# Tuning a nanobody against a Deinococcus DUF11 protein

The target is a DUF11 domain-containing protein from Deinococcus, possibly just one domain of it: MARARVVRAFYLESRNAWAVEIDDLEGIVRAGQQATFTVAADNIGPYLILGVEFSDHLPERTSTVALMVQASRKRGLDRFIGGTVETTDPL

The starting binder is a 116-residue nanobody (VHH): EVQLVESGGGLVQAGGSLGLSCSASGLIFSLSPTGWYRQAPGKQREFVARISSGGSTNYADTVKGRFTISRDNAKNTVYLQMNSLKPEDTAVYYCSSIDEYQALYWGQGTLVTVSS

The predicted pose of the binder on its target:
């Protein structure tokens, strides 16, 4: 199980998935977990985590870890930037 | 159990050099991208260098030309050679790796202090 802050989120058409960059990670995150997102009063999920990758963005910012999250573009995960993601092991 | 253990931290004068090692166990190291991150007091953890499982390297702009990352798959070890050290390089340096199940692990960190 893990908990982290959502820094960026953008949809990747070629993968039919969201790339969700995180920081302040507590715990162990892995592919196969389920992700639930929270910002203020909004909550969405769970969605399958397809993969975990190192992110190499922006020379002036620290690189973060990216979660590949299985959700449609219509789910709008980018509105959870500044919120939290919590991950749980599948049942 | 996956373990990442950093070593080689210490006190060094500005302009000096220091080599860090990250020893990995409990994962298939030849398949695992591994990198170095650092965190100075009161600052966010920042990327330093990464080496892919295939040996491709990437560096933060602030360390290019001064730091070199390498891997020895026979020893399950990633190295960070730090040259021309500056006081701004003072931080706790962390090793991180993603295993064959795409689980992310962090080491405990090793302190590097660069005095003027």
């Amino acid at each position: 199980m893990a908990r982290a802050r959502v820094v960026r989120a953008f949809y990747l058409e070629s993968r039919n998935a969201w790339a969700v960059e995180i920081d302040d990670l507590e715990g162990i995150v892995r592919a196969g977990q389920q992700a639930t997102f929270t910002v203020a009063a909004d909550n969405i999920g769970p969605y399958l985590i397809l993969g975990v990758e190192f992110s190499d963005h922006l020379p002036e910012r620290t690189s973060t870890v990216a979660l590949m999250v299985q959700a449609s573009r219509k789910r709008g995960l980018d509105r959870f930037i500044g919120g939290t993601v919590e991950t749980t092991d599948p049942l | 159990e996956v373990q990442l253990v950093e070593s080689g931290g210490g006190l060094v004068q500005a302009g000096g050099s220091l080599g860090l090692s990250c020893s990995a166990s409990g994962l298939i190291f030849s398949l695992s991208p591994t990198g170095w991150y650092r965190q100075a007091p009161g600052k966010q953890r920042e990327f330093v260098a990464r080496i892919s499982s295939g040996g491709s390297t990437n560096y933060a702009d602030t360390v290019k030309g001064r730091f070199t990352i390498s891997r020895d798959n026979a020893k399950n070890t990633v190295y960070l050679q730090m040259n021309s050290l500056k006081p701004e390089d003072t931080a706790v340096y962390y090793c991180s790796s993603i295993d064959e199940y795409q689980a992310l692990y962090w080491g405990q960190g090793t302190l590097v202090t660069v005095s003027s």

The site on the target combines strands and loops. One strand carries Val52, Glu53 and Phe54 and leads to Asp56 in a loop. Another loop presents Ile28, Val29, Arg30 and Ala31, while Thr62, Thr64 and Val65 form a further part of the surface. The nanobody meets this site with its three variable loops, CDR1 to CDR3, and some framework residues. Its numbering runs sequentially along the chain and follows no antibody scheme.

Every structure and binding outcome here is a computer prediction, not a measurement. Each round mutates the current lead, meaning the best design so far, and compares the variant with it.

## CDR3 along the target's strand and loop

The first round makes S97R, and predicted binding goes down. The binder's Ser97 only grazes the target's Phe54, and with arginine in its place the model cannot position the nanobody reliably. A long, charged side chain may be hard to accommodate where a small one sat. The starting design remains the lead.

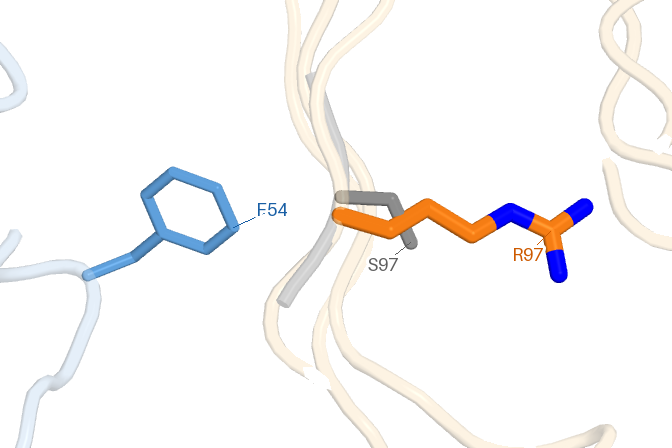
S97R beside the target's Phe54, with the old side chain in gray, the new one in orange and target residues in blue. In every panel, a dashed line is a polar contact in that particular model; only those that persist from model to model count as bonds in the text.

By the model's reckoning, the next variant, I98T, is a weaker binder than the current lead. The binder's Ile98 lies against the target's Val52, Glu53 and Phe54, and the threonine variant has no dependable binding geometry. Threonine keeps isoleucine's branch at the beta carbon but is shorter and more polar, so it probably covers this strand less well.

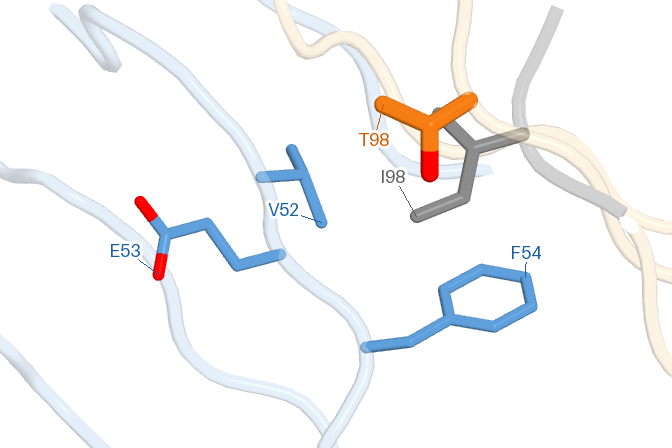
I98T with the target's Val52, Glu53 and Phe54.

Q102L, compared with the current lead, produces looser predicted binding. The binder's Gln102 rests on the target's Ala31, shares a backbone hydrogen bond with it, and also hydrogen-bonds to the backbone of the target's Val52. Leucine has no side-chain amide to offer such bonds, which may be why the modelled complex becomes uncertain. Glutamine stays.

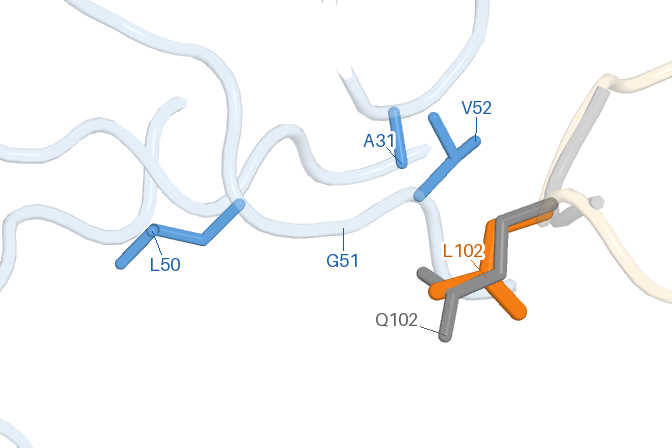
Q102L, laid onto the earlier design's pose, with the target's Ala31, Leu50, Gly51 and Val52.

With A103V, computed binding falls. The binder's Ala103 sits at the fringe of the target's Ile28, Val29 and Arg30, and the valine variant finds no convincing placement. Extra hydrophobic bulk brings no benefit here, although such light contacts do not reveal why it hurts. The lead is still the starting sequence.

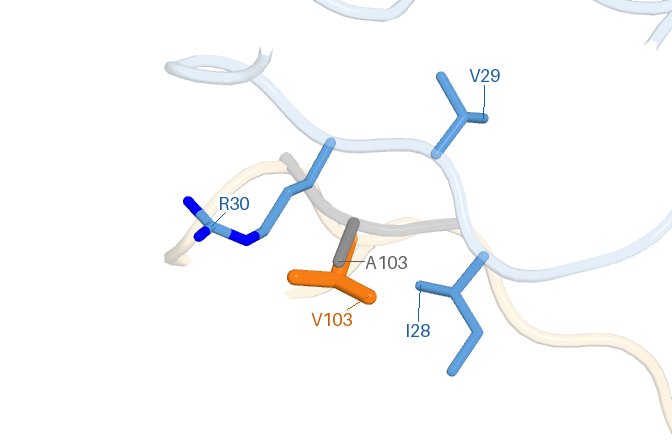
A103V near the target's Ile28, Val29 and Arg30.

## CDR1 and the surroundings of the target's Phe54

The model rates F29L a stronger binder than the current lead. Neither phenylalanine nor leucine at this CDR1 position keeps a steady contact with the target. Elsewhere, the binder's framework Phe47 gains contact with the target's Asp56. The smaller side chain may shift how the nanobody sits, but no direct interaction explains the gain. F29L is carried forward.

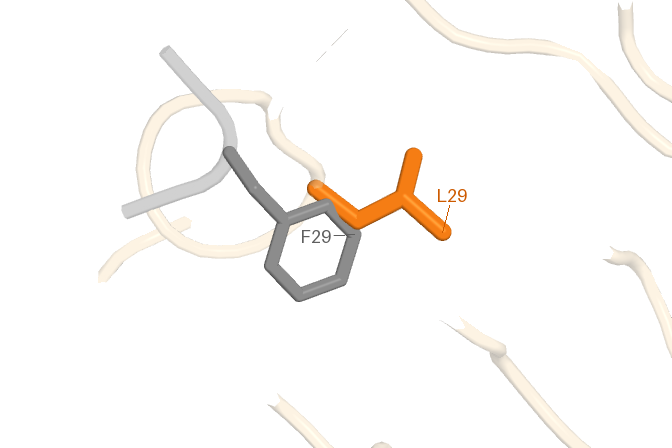
F29L in the binder, with no target residue close enough to be drawn.

G35L produces much looser binding in the prediction. The binder's Gly35 is just within reach of the target's Phe54, and with leucine there the model no longer settles on a complex. Because glycine has no side chain, it can leave a hollow for a neighbouring ring. Leucine plausibly fills space that the target needs, and the mutation is dropped.

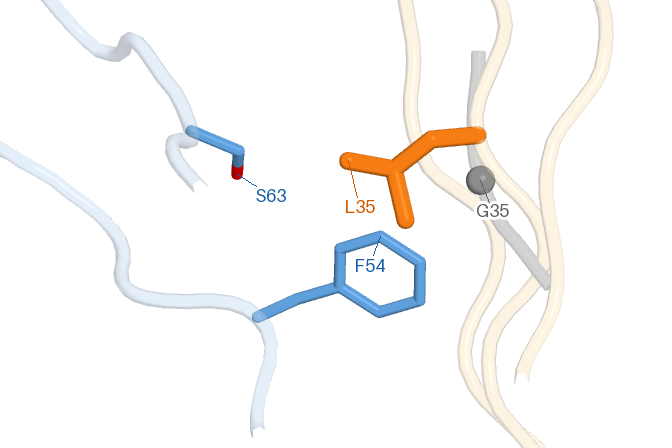
G35L with the target's Phe54 and Ser63.

Predicted binding drops sharply with L104P. In the current lead, the binder's Leu104 nestles among the target's Leu25, Val29, Val52, Phe54 and Val65, and forms a backbone hydrogen bond with that same Val29. The proline variant cannot be placed with confidence. Proline has less reach into this hydrophobic patch, lacks a backbone NH and constrains the chain, so it probably compromises both the packing and the backbone pairing.

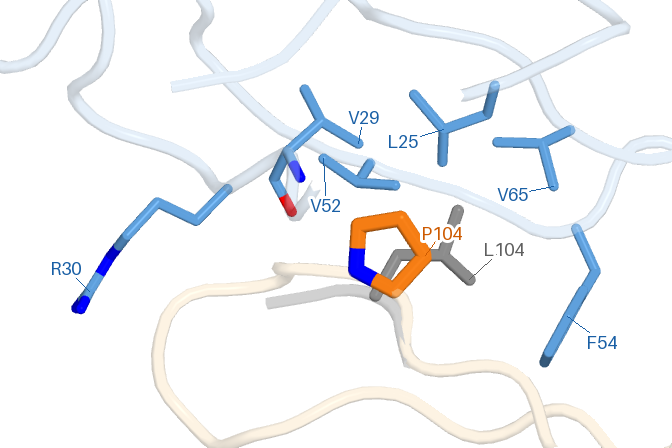
L104P, laid onto the earlier design's pose, with the target's Leu25, Val29, Arg30, Val52, Phe54 and Val65.

The P33S variant comes out as a stronger predicted binder than the current lead. Proline and serine at this CDR1 position both lie against the target's Phe54, and the binder's Arg45 actually loses its contact with the target's Thr64. The contacts therefore do not account for the improvement, though serine's freer backbone might let the loop settle more comfortably. P33S joins F29L in the lead.

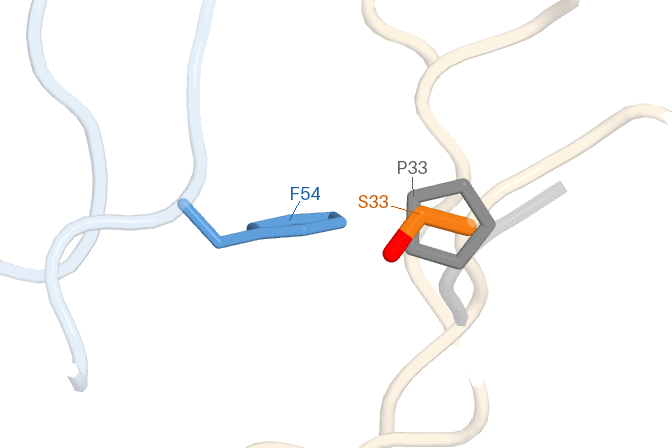
P33S beside the target's Phe54.

## CDR3 against the target's Phe54 and Ile28

I98L, set against the current lead, gives far looser modelled binding. Leucine still contacts the target's Val52, Glu53 and Phe54, as isoleucine does. However, the binder's Ser33 loses its contact with Phe54, and the binder's Arg50 no longer rests against the target's Asp56. The two side chains are isomers, so moving the branch appears enough to disturb the fit elsewhere. Together with I98T, this suggests that position 98 needs a particular shape as well as hydrophobicity.

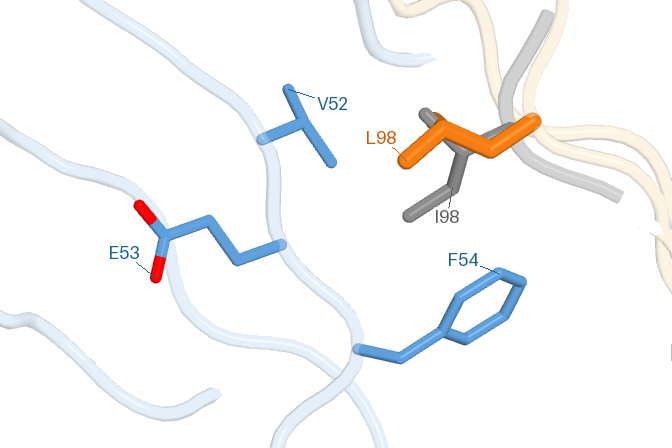
I98L with the target's Val52, Glu53 and Phe54.

With Y105Q, expected binding goes down steeply. The binder's Tyr105 leans on the target's Ile28, whereas glutamine hardly reaches it. A broad aromatic ring is a good cover for an exposed aliphatic side chain, and a flexible polar amide is probably a poor substitute. Tyrosine is kept.

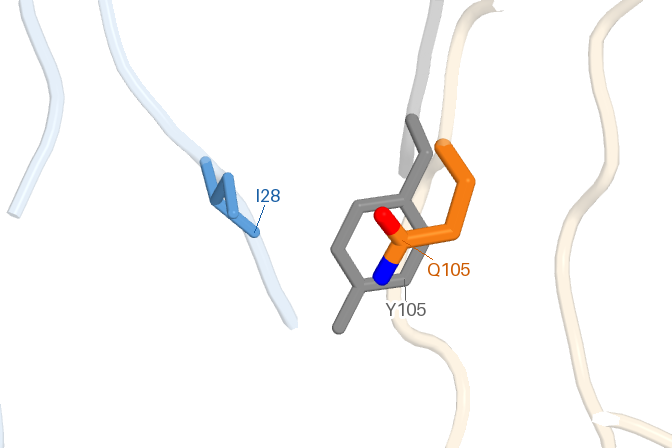
Y105Q next to the target's Ile28.

By the model's estimate, S96G/A103T is a far stronger binder than the current lead. At binder position 96, serine lies against the target's Phe54 and glycine only brushes it, while the binder's framework Trp106 gains contact with that ring. At position 103, alanine's faint contact with the target's Val29 and Arg30 gives way to threonine resting against Arg30.

Removing the serine side chain may let the target's ring approach the tryptophan. Threonine resembles the valine tried earlier in shape, but its hydroxyl may be better suited to a place beside arginine. Neither mutation is tested alone, so the credit cannot be divided. Both enter the lead.

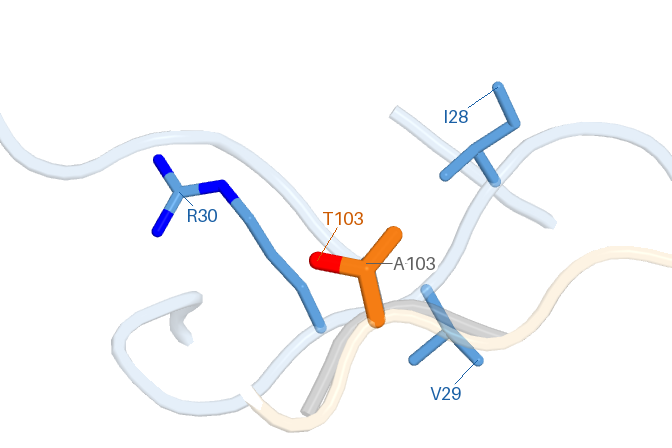
A103T with the target's Ile28, Val29 and Arg30.

S97N produces looser computed binding than the current lead. Asparagine, like serine, only skims the target's Phe54, so the contacts offer no explanation. Both larger residues tried at binder position 97 have now fared worse, which could reflect a role for serine in shaping CDR3. Ser97 stays.

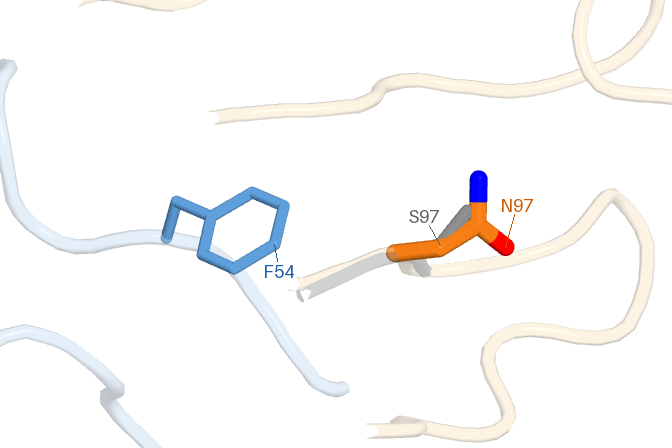
S97N near the target's Phe54.

## CDR2 at the target's Asp56

Predicted binding falls a long way with N58Q/Y105Q. The binder's Asn58 hydrogen-bonds to the target's Asp56, and the longer glutamine keeps only a marginal contact. Gln105 again gives up most of tyrosine's contact with the target's Ile28. Y105Q alone already caused a large predicted loss, so this round cannot show whether N58Q costs anything. Neither is adopted.

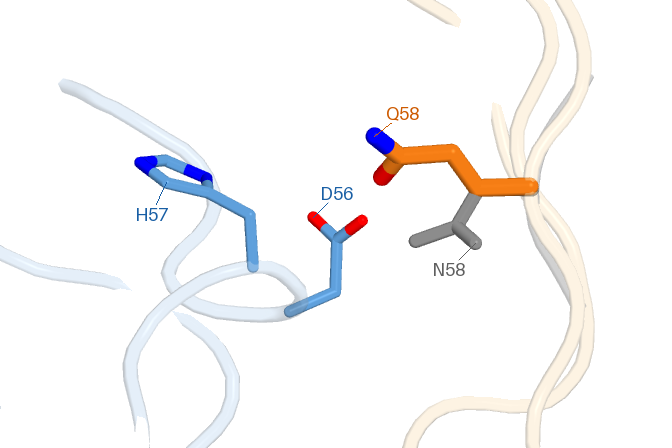
N58Q with the target's Asp56 and His57.

The model judges N58H about as good a binder as the current lead. Histidine loses the hydrogen bond to the target's Asp56 and touches it only lightly, while the binder's Gln44 gains a hydrogen bond to the backbone of the target's Thr62. Either the new bond compensates or the old one contributes little. With no clear gain, the lead keeps Asn58.

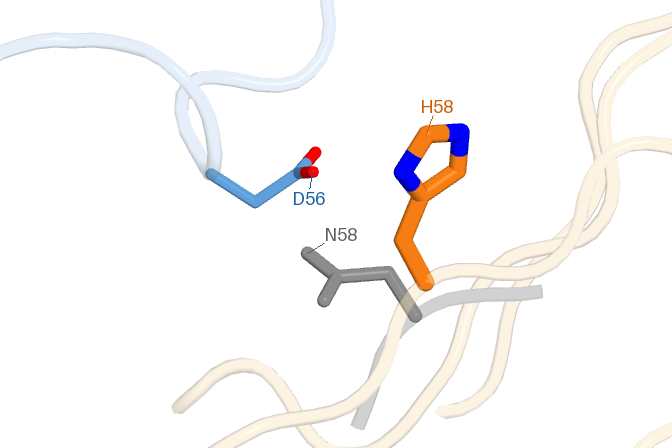
N58H beside the target's Asp56.

## CDR3 from base to tip

G96I, compared with the current lead, produces much looser predicted binding. Isoleucine presses against the target's Phe54, which glycine scarcely meets, and the binder's Gln102 gains contact with the target's Gly51. Yet the binder's Leu104 and Trp106 both lose their contact with Phe54. The likely reading is that bulk at position 96 holds the ring away from better partners. A new hydrophobic contact can cost more than it adds, and Gly96 stays.

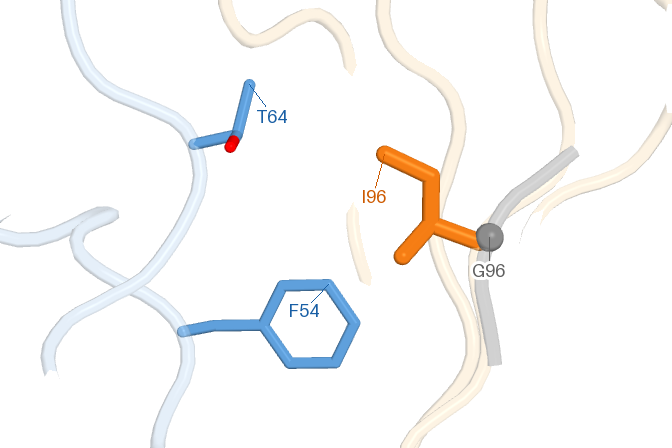
G96I with the target's Phe54 and Thr64.

With L104E, modelled binding plunges. The binder's Leu104 pairs its backbone with the target's Val29 and lays its side chain against the target's Val29, Phe54 and Val65. The glutamate variant yields no trustworthy complex. Unlike proline, glutamate keeps the backbone NH, so this result points to the side chain: burying a charge among nonpolar residues is probably too costly.

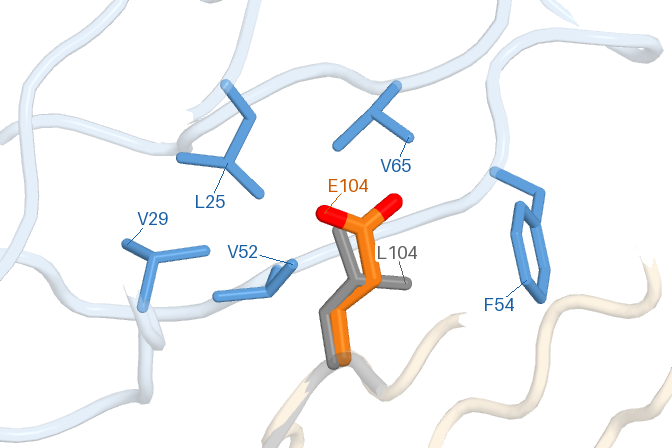
L104E, laid onto the earlier design's pose, with the target's Leu25, Val29, Val52, Phe54 and Val65.

In the model's view, the Y101L variant binds about as well as the current lead. Tyrosine and leucine at this CDR3 position each make only a glancing contact with the target's Ala31. The ring seems to do little for the interface here, in contrast to the binder's Tyr105. The lead is unchanged.

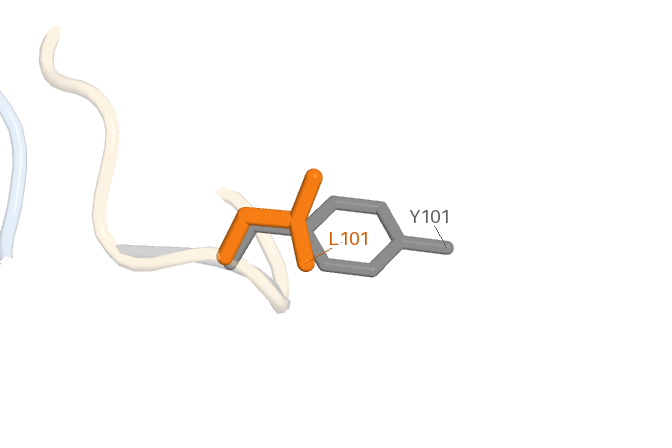
Y101L in the binder, with no target residue near enough to be shown.

S97G/Y105F yields looser predicted binding than the current lead. The binder's Gly97 grazes the target's Phe54 just as serine does, and its Phe105 preserves the contact with the target's Ile28. The contacts do not explain the loss. Each mutation removes a hydroxyl, and glycine also loosens the backbone, but either change or both could be responsible. The pair is set aside.

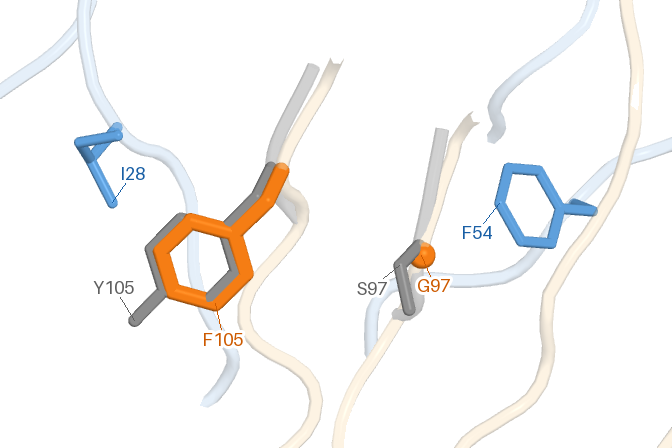
S97G/Y105F with the target's Ile28 and Phe54.

Computed binding drops heavily with I98N. The binder's Ile98 spans the target's Val52, Glu53 and Phe54, whereas the asparagine variant has no reliable bound arrangement. Asparagine is polar and lacks the beta branch. Since threonine keeps only the branch and leucine only the hydrophobic bulk, and both also lose ground, this spot appears to need the two together.

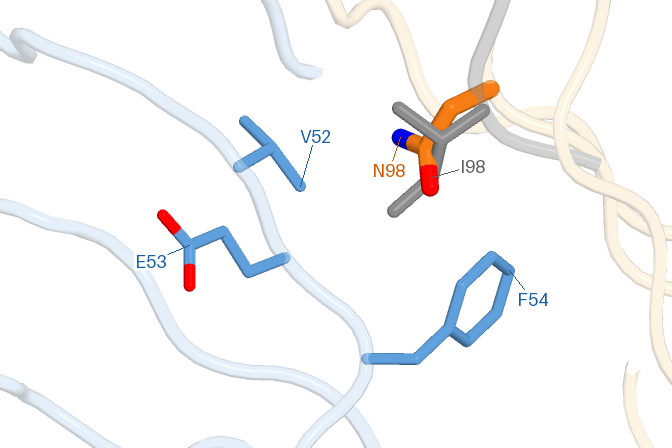
I98N with the target's Val52, Glu53 and Phe54.

## The interface as a whole

The best design carries F29L/P33S/S96G/A103T. It is predicted to bind far more strongly than the starting nanobody, and its interface is modelled with confidence.

Its sequence is: EVQLVESGGGLVQAGGSLGLSCSASGLILSLSSTGWYRQAPGKQREFVARISSGGSTNYADTVKGRFTISRDNAKNTVYLQMNSLKPEDTAVYYCGSIDEYQTLYWGQGTLVTVSS

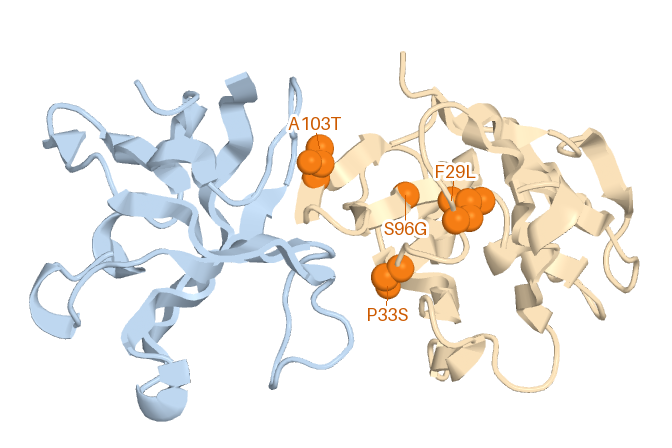
The whole final complex, with the target in pale blue, the binder in pale orange and the side chains that differ from the start as orange spheres.

The predictions favor a binder that surrounds the target's Phe54 without crowding it. The binder's Ser33, Tyr37, Arg50, Ile98, Leu104 and Trp106 all meet this residue, while glycines at positions 35 and 96 appear to leave it room. Large hydrophobic side chains at either glycine are strongly disfavored.

CDR3 supplies the most clearly supported contacts. The model prefers a hydrophobic, beta-branched isoleucine at 98 on the target's strand, and a hydrogen-bonding glutamine at 102 by the target's Ala31 and Val52. It wants a nonpolar leucine at 104, with its backbone paired to the target's Val29, and tyrosine at 105 over the target's Ile28. Thr103 against the target's Arg30 is favored in combination with Gly96. Leu29 and Ser33 in CDR1 and Ser97 in CDR3 are also preferred, for reasons the contacts leave open.

At the polar edge, the binder's Arg50 forms a salt bridge with the target's Asp56, though no round tests it. Position 58 tolerates histidine, and position 101 tolerates leucine. The changes to avoid, according to these predictions, are a charge or proline at 104, a polar or differently branched residue at 98, loss of the amide at 102 or the ring at 105, and extra bulk at 35, 96 or 97.